Scientist: The target is a peptidase C39 domain-containing protein: MKNPQTRALMIGKYGCLAMCYLYCMGIIPESEGEMIKHISTAMDKGLLDEECTVLNASALLHFFTGKNWHVEKKEIKDISRIKGPTPVRYVYFDEKGKEHGHWVVVEDGKIVFNSISNSVCVKIGKPASARIITLYK

The starting binder is a nanobody: QVQLQESGGGLVQPGGSLRLSCAASGSDFRLYSMGWYRQPPGKQREWVATIYPYGVTSYADSVKGRFAISRDNAKNTVYLQMNDLKPEDTAVYYCNARRRGGSSWGQGTQVTVSS

The predicted pose of the binder on its target:
């Protein structure tokens, strides 16, 4: 990432999963600018790559909380049974068959955080997978 | 619902220091993001600092390096240490507790920085 404007654009475009993890840890930003600063800090620490890929979810969560977390990928077909705050990936396939995905946070069967208002993935897509977060003892 | 009470405001000379406290009542304090906001005379309320449930902090550019937010979960209290105070720091300072589903505000404490 060669300049601050490019980094901010990449975070806005690709940072939705990282934002969902922070939201689940109670990091509820005052503004989009403050969330971008948190994600940028994680990038500086090597916890995310330049395209906001979460390289190790447990390490990302540990950096922000000081706690040891386990994160499990789980395929799902609906959100109705999700109780605690959980990142969920919504997907749809466009007319050319290309997959598009977007991450939100679901709690008590409802979307409670979405970094992109009126996301097409949420509007016309379906939930496909979740990241189940649990605390190690 | 959490209830908040600020204290520690007062009159101080430029370059001086103050420590604000905000006592919270209610359960689950450790799960709240705690923040300080301020309202200068004749201006809109502006964000100053936030401390998240696990201790990550964030600051407005105008106070970074001079102010330090901290929390003591055992005492249900958040603090704002204000150093190198300037006349433009004069404001009513408000404590805020925020969790998914809403936020609560304190009554405010006056800080006046004047030579």
């Amino acid at each position: 990432m060669k300049n601050p404007q490019t980094r901010a654009l990449m975070i806005g475009k690709y940072g939705c999963l990282a934002m969902c993890y922070l939201y689940c840890m109670g990091i509820i930003p005052e503004s989009e600018g403050e969330m971008i600063k948190h994600i940028s800090t994680a990038m500086d620490k090597g916890l995310l790559d330049e395209e906001c890929t979460v390289l190790n979810a447990s390490a990302l969560l540990h950096f922000f909380t000081g706690k040891n977390w386990h994160v499990e990928k789980k395929e799902i077909k609906d959100i109705s049974r999700i109780k605690g705050p959980t990142p969920v990936r919504y997907v749809y396939f466009d007319e050319k068959g290309k997959e598009h995905g977007h991450w939100v946070v679901v709690e008590d069967g409802k979307i409670v955080f979405n970094s992109i208002s009126n996301s097409v993935c949420v509007k016309i897509g379906k939930p496909a997978s979740a990241r189940i977060i649990t605390l190690y003892k | 619902q959490v209830q908040l009470q600020e204290s520690g405001g007062g009159l101080v000379q430029p370059g001086g220091s103050l420590r604000l406290s905000c006592a919270a009542s209610g359960s689950d304090f450790r799960l709240y993001s705690m923040g300080w906001y301020r309202q200068p005379p004749g201006k809109q309320r502006e964000w100053v600092a936030t401390i998240y449930p696990y201790g990550v902090t964030s600051y407005a550019d105008s106070v970074k390096g001079r102010f330090a937010i901290s929390r003591d979960n055992a005492k249900n209290t958040v603090y704002l240490q204000m150093n190198d105070l300037k006349p433009e720091d004069t404001a009513v300072y408000y404590c805020n507790a925020r969790r998914r589903g809403g936020s609560s505000w304190g009554q405010g404490t006056q800080v006046t920085v004047s030579s």

Where do they meet?

Colleague: Numbering sequentially along each chain, the site spans the target's loop around Gly26 to Glu30 and helical residues including Glu34, Phe64 and Thr65. All three binder CDRs contribute, along with framework residues Tyr37 and Trp47. None of these binders has been made or tested; structures and outcomes alike are computed.

Scientist: The first step changes binder tyrosine 52 to methionine, proline 53 to tyrosine and valine 56 to tyrosine. Is that worth synthesizing for tighter binding?

Colleague: No, it is predicted to bind far worse. These CDR2 residues originally rest against target Ile27, Gly26 and Phe64, respectively. The variant has no reliable pose, so crowding by the new tyrosines is only a guess.

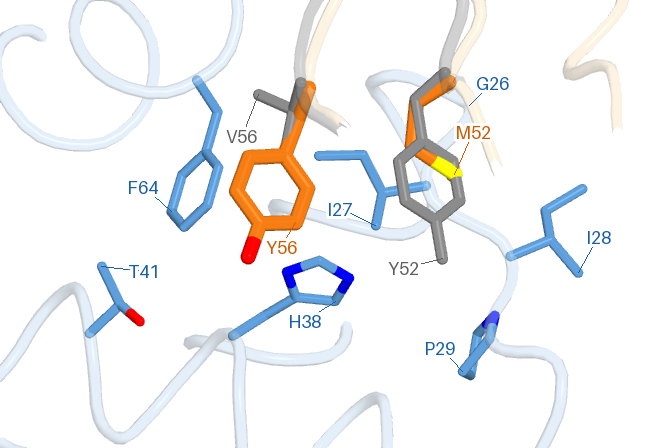
Tyrosine 52 to methionine and valine 56 to tyrosine, overlaid on the earlier pose near target Ile27 and Phe64, with old side chains gray, new ones orange and target residues blue. Here and below, any dashes link polar atoms that lie close in one sampled model; the text follows the consensus of the predictions, so the two can differ.

Scientist: Is it true that valine 56 to isoleucine, threonine 57 to asparagine and arginine 98 to lysine leave binding unaffected?

Colleague: No, predicted binding drops sharply. In the starting design, CDR3's Arg98 hydrogen-bonds to the backbone of target Ile28 and pairs with Glu30, while Thr57 has no lasting contact. The edits look mild, but no dependable pose remains to explain the loss.

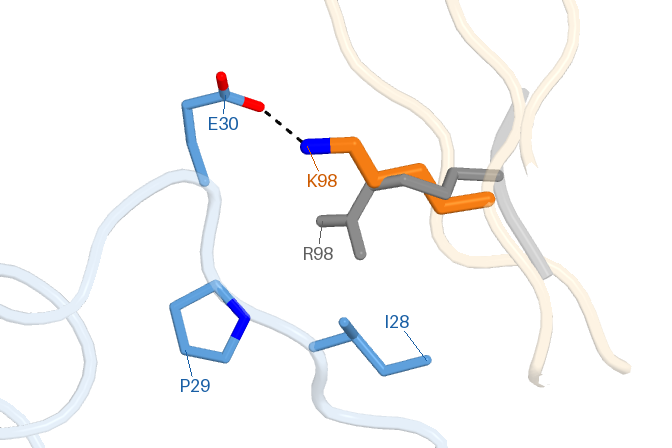
Arginine 98 to lysine beside target Ile28 and Glu30.

Scientist: Do serine 33 to leucine and arginine 100 to leucine leave binding unchanged?

Colleague: No, computed binding goes down and the pose becomes uncertain. Ser33 in CDR1 hydrogen-bonds to the backbone of target Gly26, and Arg100 in CDR3 forms a salt bridge with target Glu107. Leucine's side chain can do neither, which may explain it.

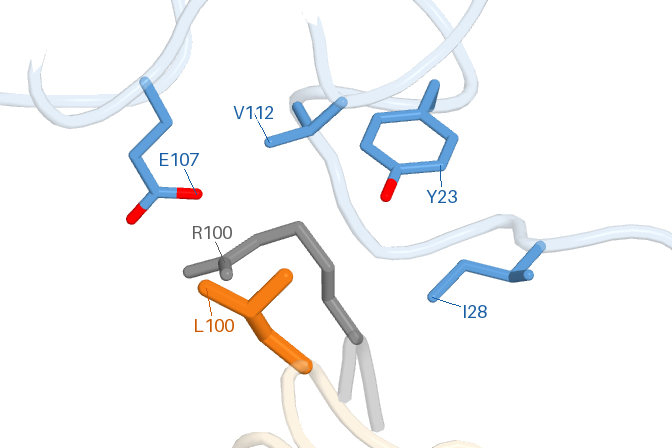
Arginine 100 to leucine, overlaid on the earlier pose near target Tyr23 and Glu107.

Scientist: Do threonine 50 to serine and serine 58 to tyrosine weaken or strengthen binding?

Colleague: They strengthen predicted binding, giving a new running best. In CDR2, position 58 trades a hydrogen bond to target Glu34 for packing against His38, Thr41 and Phe64, while position 50 stays peripheral. Burying more surface plausibly helps, though the edits aren't separated.

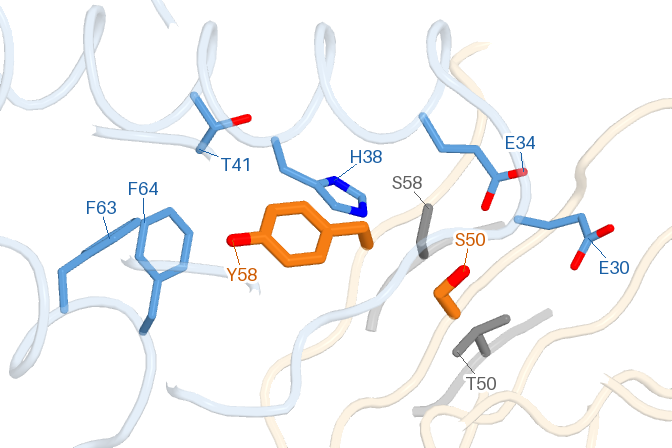
Serine 58 to tyrosine and threonine 50 to serine near target Glu34, His38, Thr41 and Phe64.

Scientist: Is tyrosine 58 to histidine worth making?

Colleague: No, the prediction is far worse. Histidine keeps only the contact with target His38, and binder Trp47 and Asp61 both lose hold of target Lys37. A more polar ring seems to suit this patch poorly.

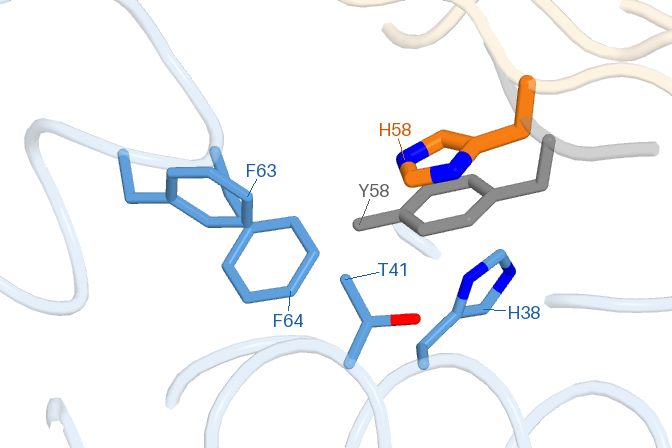
Tyrosine 58 to histidine beside target His38, Thr41 and Phe64.

Scientist: Would tyrosine 54 to histidine with arginine 100 to proline leave binding unaffected?

Colleague: No, modelled binding falls steeply, with no trustworthy pose. In the running best, CDR2's Tyr54 lies against target Thr65 and Lys67, and Arg100 pairs with target Glu107. Proline removes that charge and constrains the backbone, either of which could hurt.

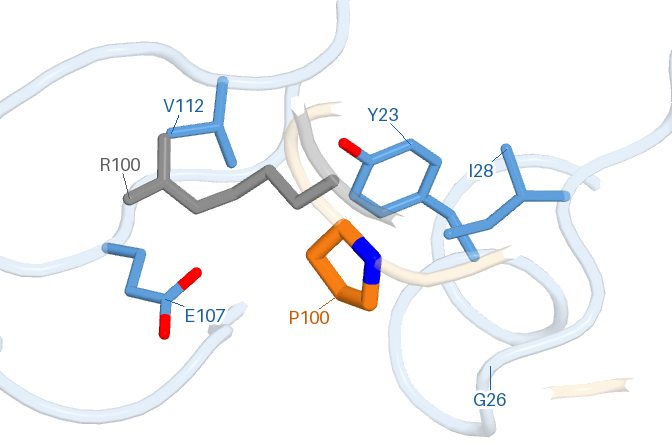
Arginine 100 to proline near target Tyr23 and Glu107.

Scientist: Is binding unchanged by proline 53 to alanine and tyrosine 54 to glycine?

Colleague: No, it is expected to go far down, and the pose is again unresolved. Pro53 meets target Gly26, and Tyr54 covers target Thr65 and Lys67. Removing proline while adding glycine may leave CDR2 too flexible.

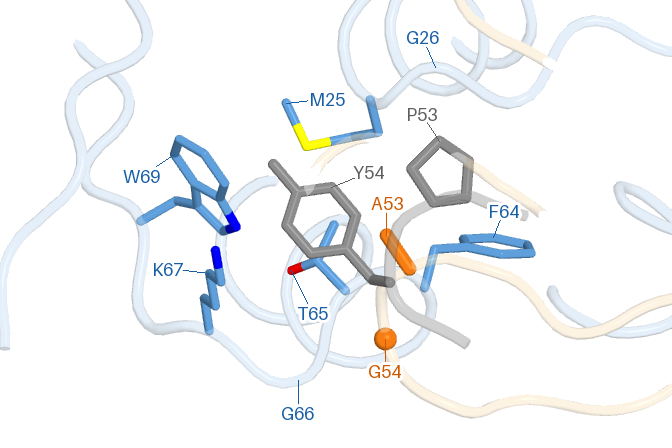
Proline 53 to alanine and tyrosine 54 to glycine near target Gly26, Thr65 and Lys67.

Scientist: Does tyrosine 58 to leucine weaken or strengthen binding?

Colleague: It strengthens it in the prediction and becomes the running best. Leucine packs against target Lys37 and His38, giving up Thr41 and Phe64, while binder Tyr52 gains a hydrogen bond to target Glu34. Given the histidine result, nonpolar character seems to matter more here than a ring or a long reach.

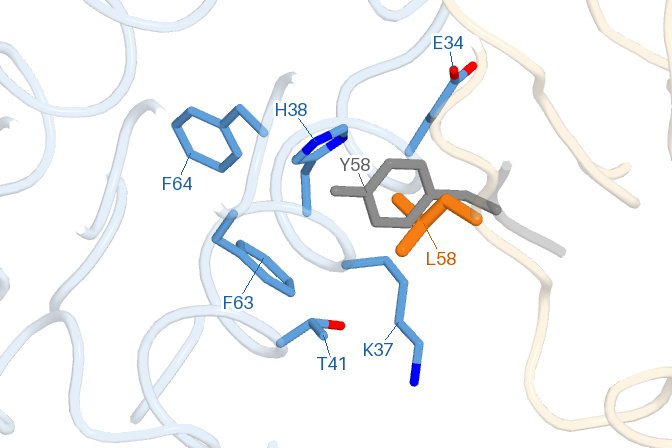
Tyrosine 58 to leucine beside target Lys37 and His38.

Scientist: Is a variant with serine 33 to tyrosine, tyrosine 54 to glutamine and arginine 98 to histidine worth synthesizing?

Colleague: No, it probably binds far worse; no credible pose is predicted. Ser33 and Arg98 both hydrogen-bond to the target loop's backbone, and Tyr54 covers target Met25, Thr65, Lys67 and Trp69. Tyrosine may be too bulky at 33, and mostly neutral histidine would struggle to replace Arg98's salt bridge, now with target Glu34.

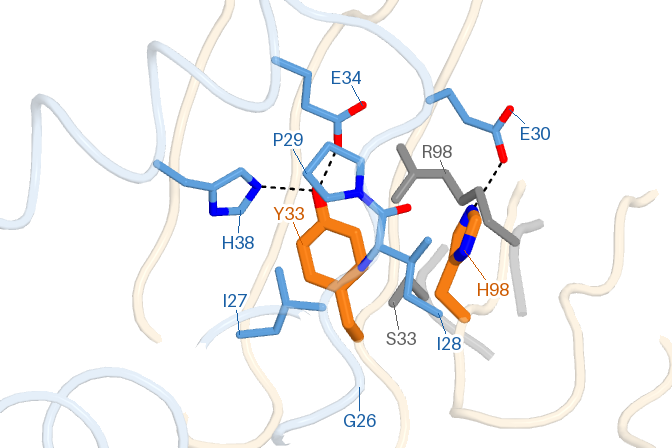
Arginine 98 to histidine and serine 33 to tyrosine near target Gly26, Ile28 and Glu34.

Scientist: Is it true that serine 103 to glycine leaves binding unaffected?

Colleague: Yes, essentially unaffected in the prediction, so the running best stands. This CDR3 position loses its hydrogen bond to target Glu30, which apparently adds little.

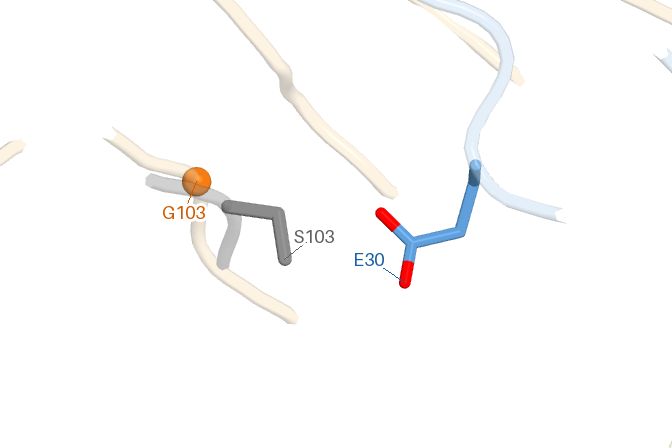
Serine 103 to glycine beside target Glu30.

Scientist: Does valine 56 to isoleucine, on its own, leave binding unchanged?

Colleague: Yes, computed binding is about the same, and valine stays. Valine packs against target Phe64 and Thr65, whereas isoleucine just grazes Phe63 and Phe64. The extra carbon seems to buy nothing.

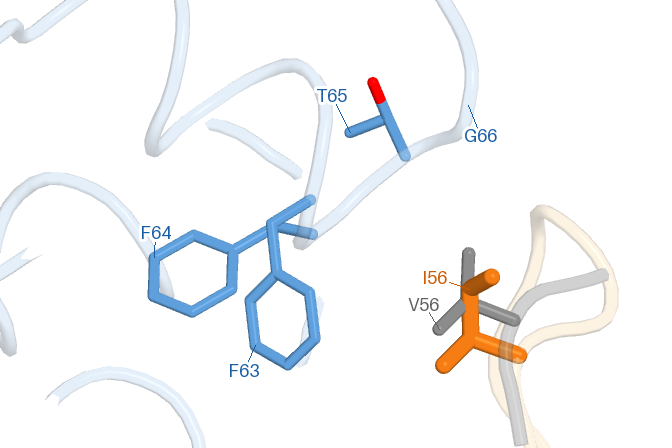
Valine 56 to isoleucine near target Phe63, Phe64 and Thr65.

Scientist: Do tyrosine 54 to serine, asparagine 96 to threonine and arginine 98 to lysine weaken or strengthen binding?

Colleague: They strengthen predicted binding, and all three enter the running best. The pose shifts. Ser54 gives up tyrosine's broad packing but keeps target Thr65 and hydrogen-bonds to the backbone of Phe63. Thr96 in CDR3 lets go of target Glu30, which Lys98 now pairs with instead of Glu34, keeping the bond to Ile28's backbone. Binder Ser33 swaps its backbone hydrogen bonds for packing against target Ile27. No edit can take sole credit, but lysine, also present in the second step, evidently fits in this setting.

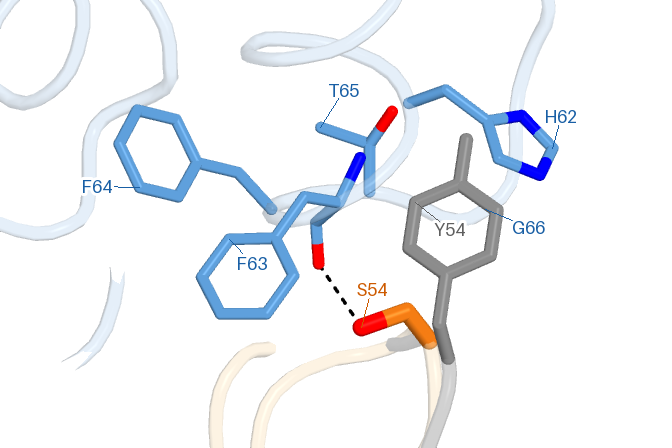
Tyrosine 54 to serine near target Phe63 and Thr65, with the old binder overlaid on the new pose.

Scientist: Are lysine 98 to tyrosine and arginine 99 to histidine worth making together?

Colleague: Probably not; predicted binding looks unchanged, so neither is kept. Tyr98 loses the salt bridge to target Glu30 and the backbone bond to Ile28, but packs against Ile28 and hydrogen-bonds to Glu34, perhaps an even trade. Position 99 only brushes the target loop either way.

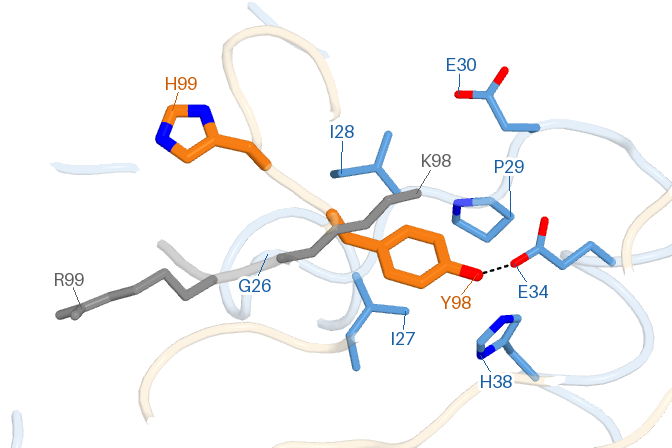
Lysine 98 to tyrosine and arginine 99 to histidine near target Gly26, Ile28, Glu30 and Glu34.

Scientist: Would tyrosine 52 to phenylalanine and arginine 99 to threonine leave binding unaffected?

Colleague: No, modelled binding drops a long way. Phe52 still packs against target Ile27, His38 and Phe64, but loses Phe63 and the hydrogen bond to His38. Since position 99 hardly meets target Gly26 before or after, I suspect the missing hydroxyl, though that edit isn't isolated.

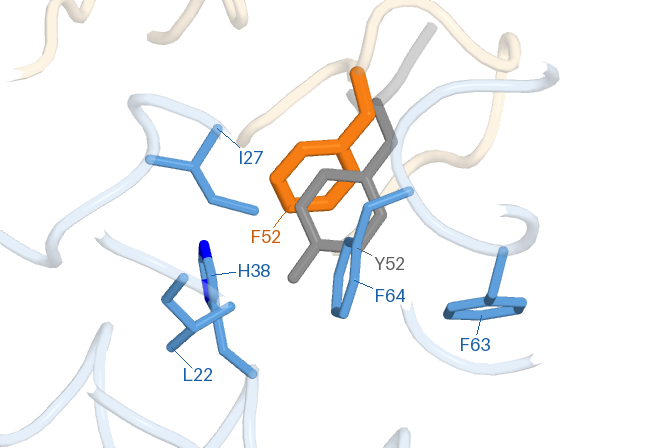
Tyrosine 52 to phenylalanine among target Ile27, His38, Phe63 and Phe64.

Scientist: Do tyrosine 59 to threonine and arginine 99 to histidine leave binding unchanged?

Colleague: Yes, the prediction is about level, and the running best holds. Before and after, position 59 in CDR2 skims target Lys37 and position 99 skims Gly26, so probably little is at stake.

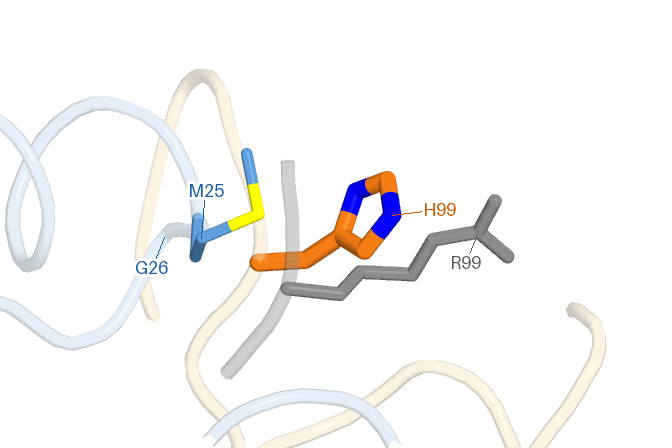
Arginine 99 to histidine near target Met25 and Gly26.

Scientist: Do leucine 31 to tyrosine, serine 50 to glycine and tyrosine 59 to asparagine weaken or strengthen binding?

Colleague: They weaken predicted binding and are dropped. Tyr31 in CDR1 packs against target Lys67, which leucine only grazes. Gly50 loses faint contacts with target Glu34 and His38, and Asn59 still skims Lys37. These contacts don't explain the loss.

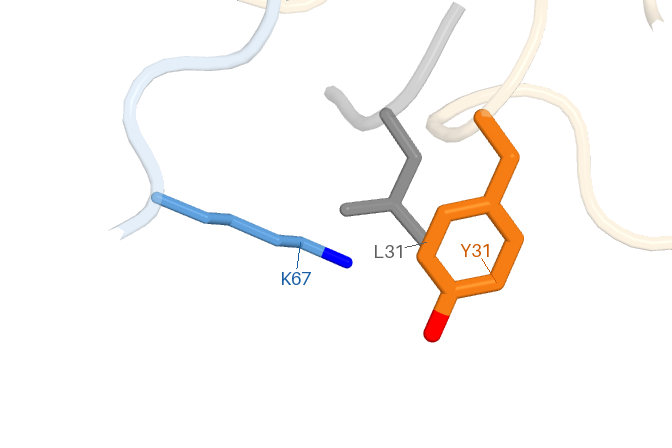
Leucine 31 to tyrosine beside target Lys67.

Scientist: Which design is best overall?

Colleague: The one from step twelve, predicted to bind far better than the start, with a confidently modelled interface. It carries threonine 50 to serine, tyrosine 54 to serine, serine 58 to leucine, asparagine 96 to threonine and arginine 98 to lysine: QVQLQESGGGLVQPGGSLRLSCAASGSDFRLYSMGWYRQPPGKQREWVASIYPSGVTLYADSVKGRFAISRDNAKNTVYLQMNDLKPEDTAVYYCTAKRRGGSSWGQGTQVTVSS

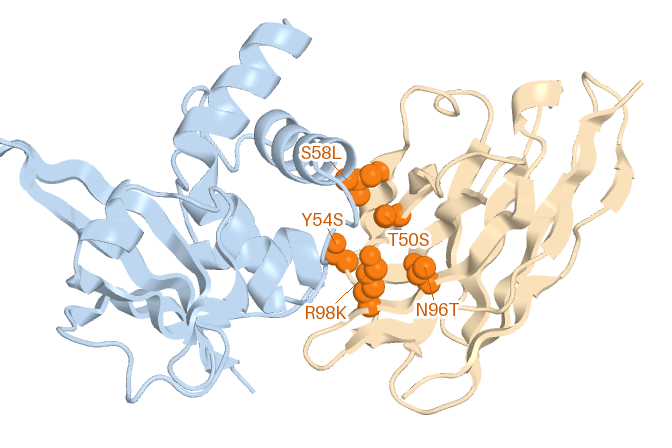
The final complex, with the target pale blue, the binder pale orange and side chains that differ from the start as orange spheres.

Scientist: So what does this target want from a binder?

Colleague: The predictions favor nonpolar packing edged with polar contacts. Binder Tyr52 lies against target Ile27, Phe63 and Phe64 and hydrogen-bonds to His38. Leucine suits position 58, against target His38 and Thr41, and a small hydroxyl at 54 reaches the backbone of target Phe63. Position 98 seems to need a side chain that reaches target Ile28 and a nearby glutamate, as lysine, arginine and tyrosine do. In the framework, Tyr37, Trp47 and Trp105 cover the target's Glu30, Glu34 and Lys37, and Asp61 pairs with Lys37.

The clearest thing to avoid is histidine at 58. With less certainty, because those edits come in groups, the predictions also disfavor removing Tyr52's hydroxyl, adding bulk at 33, replacing Pro53, or replacing Arg100, which finally rests against target Cys24, Met25 and Pro85.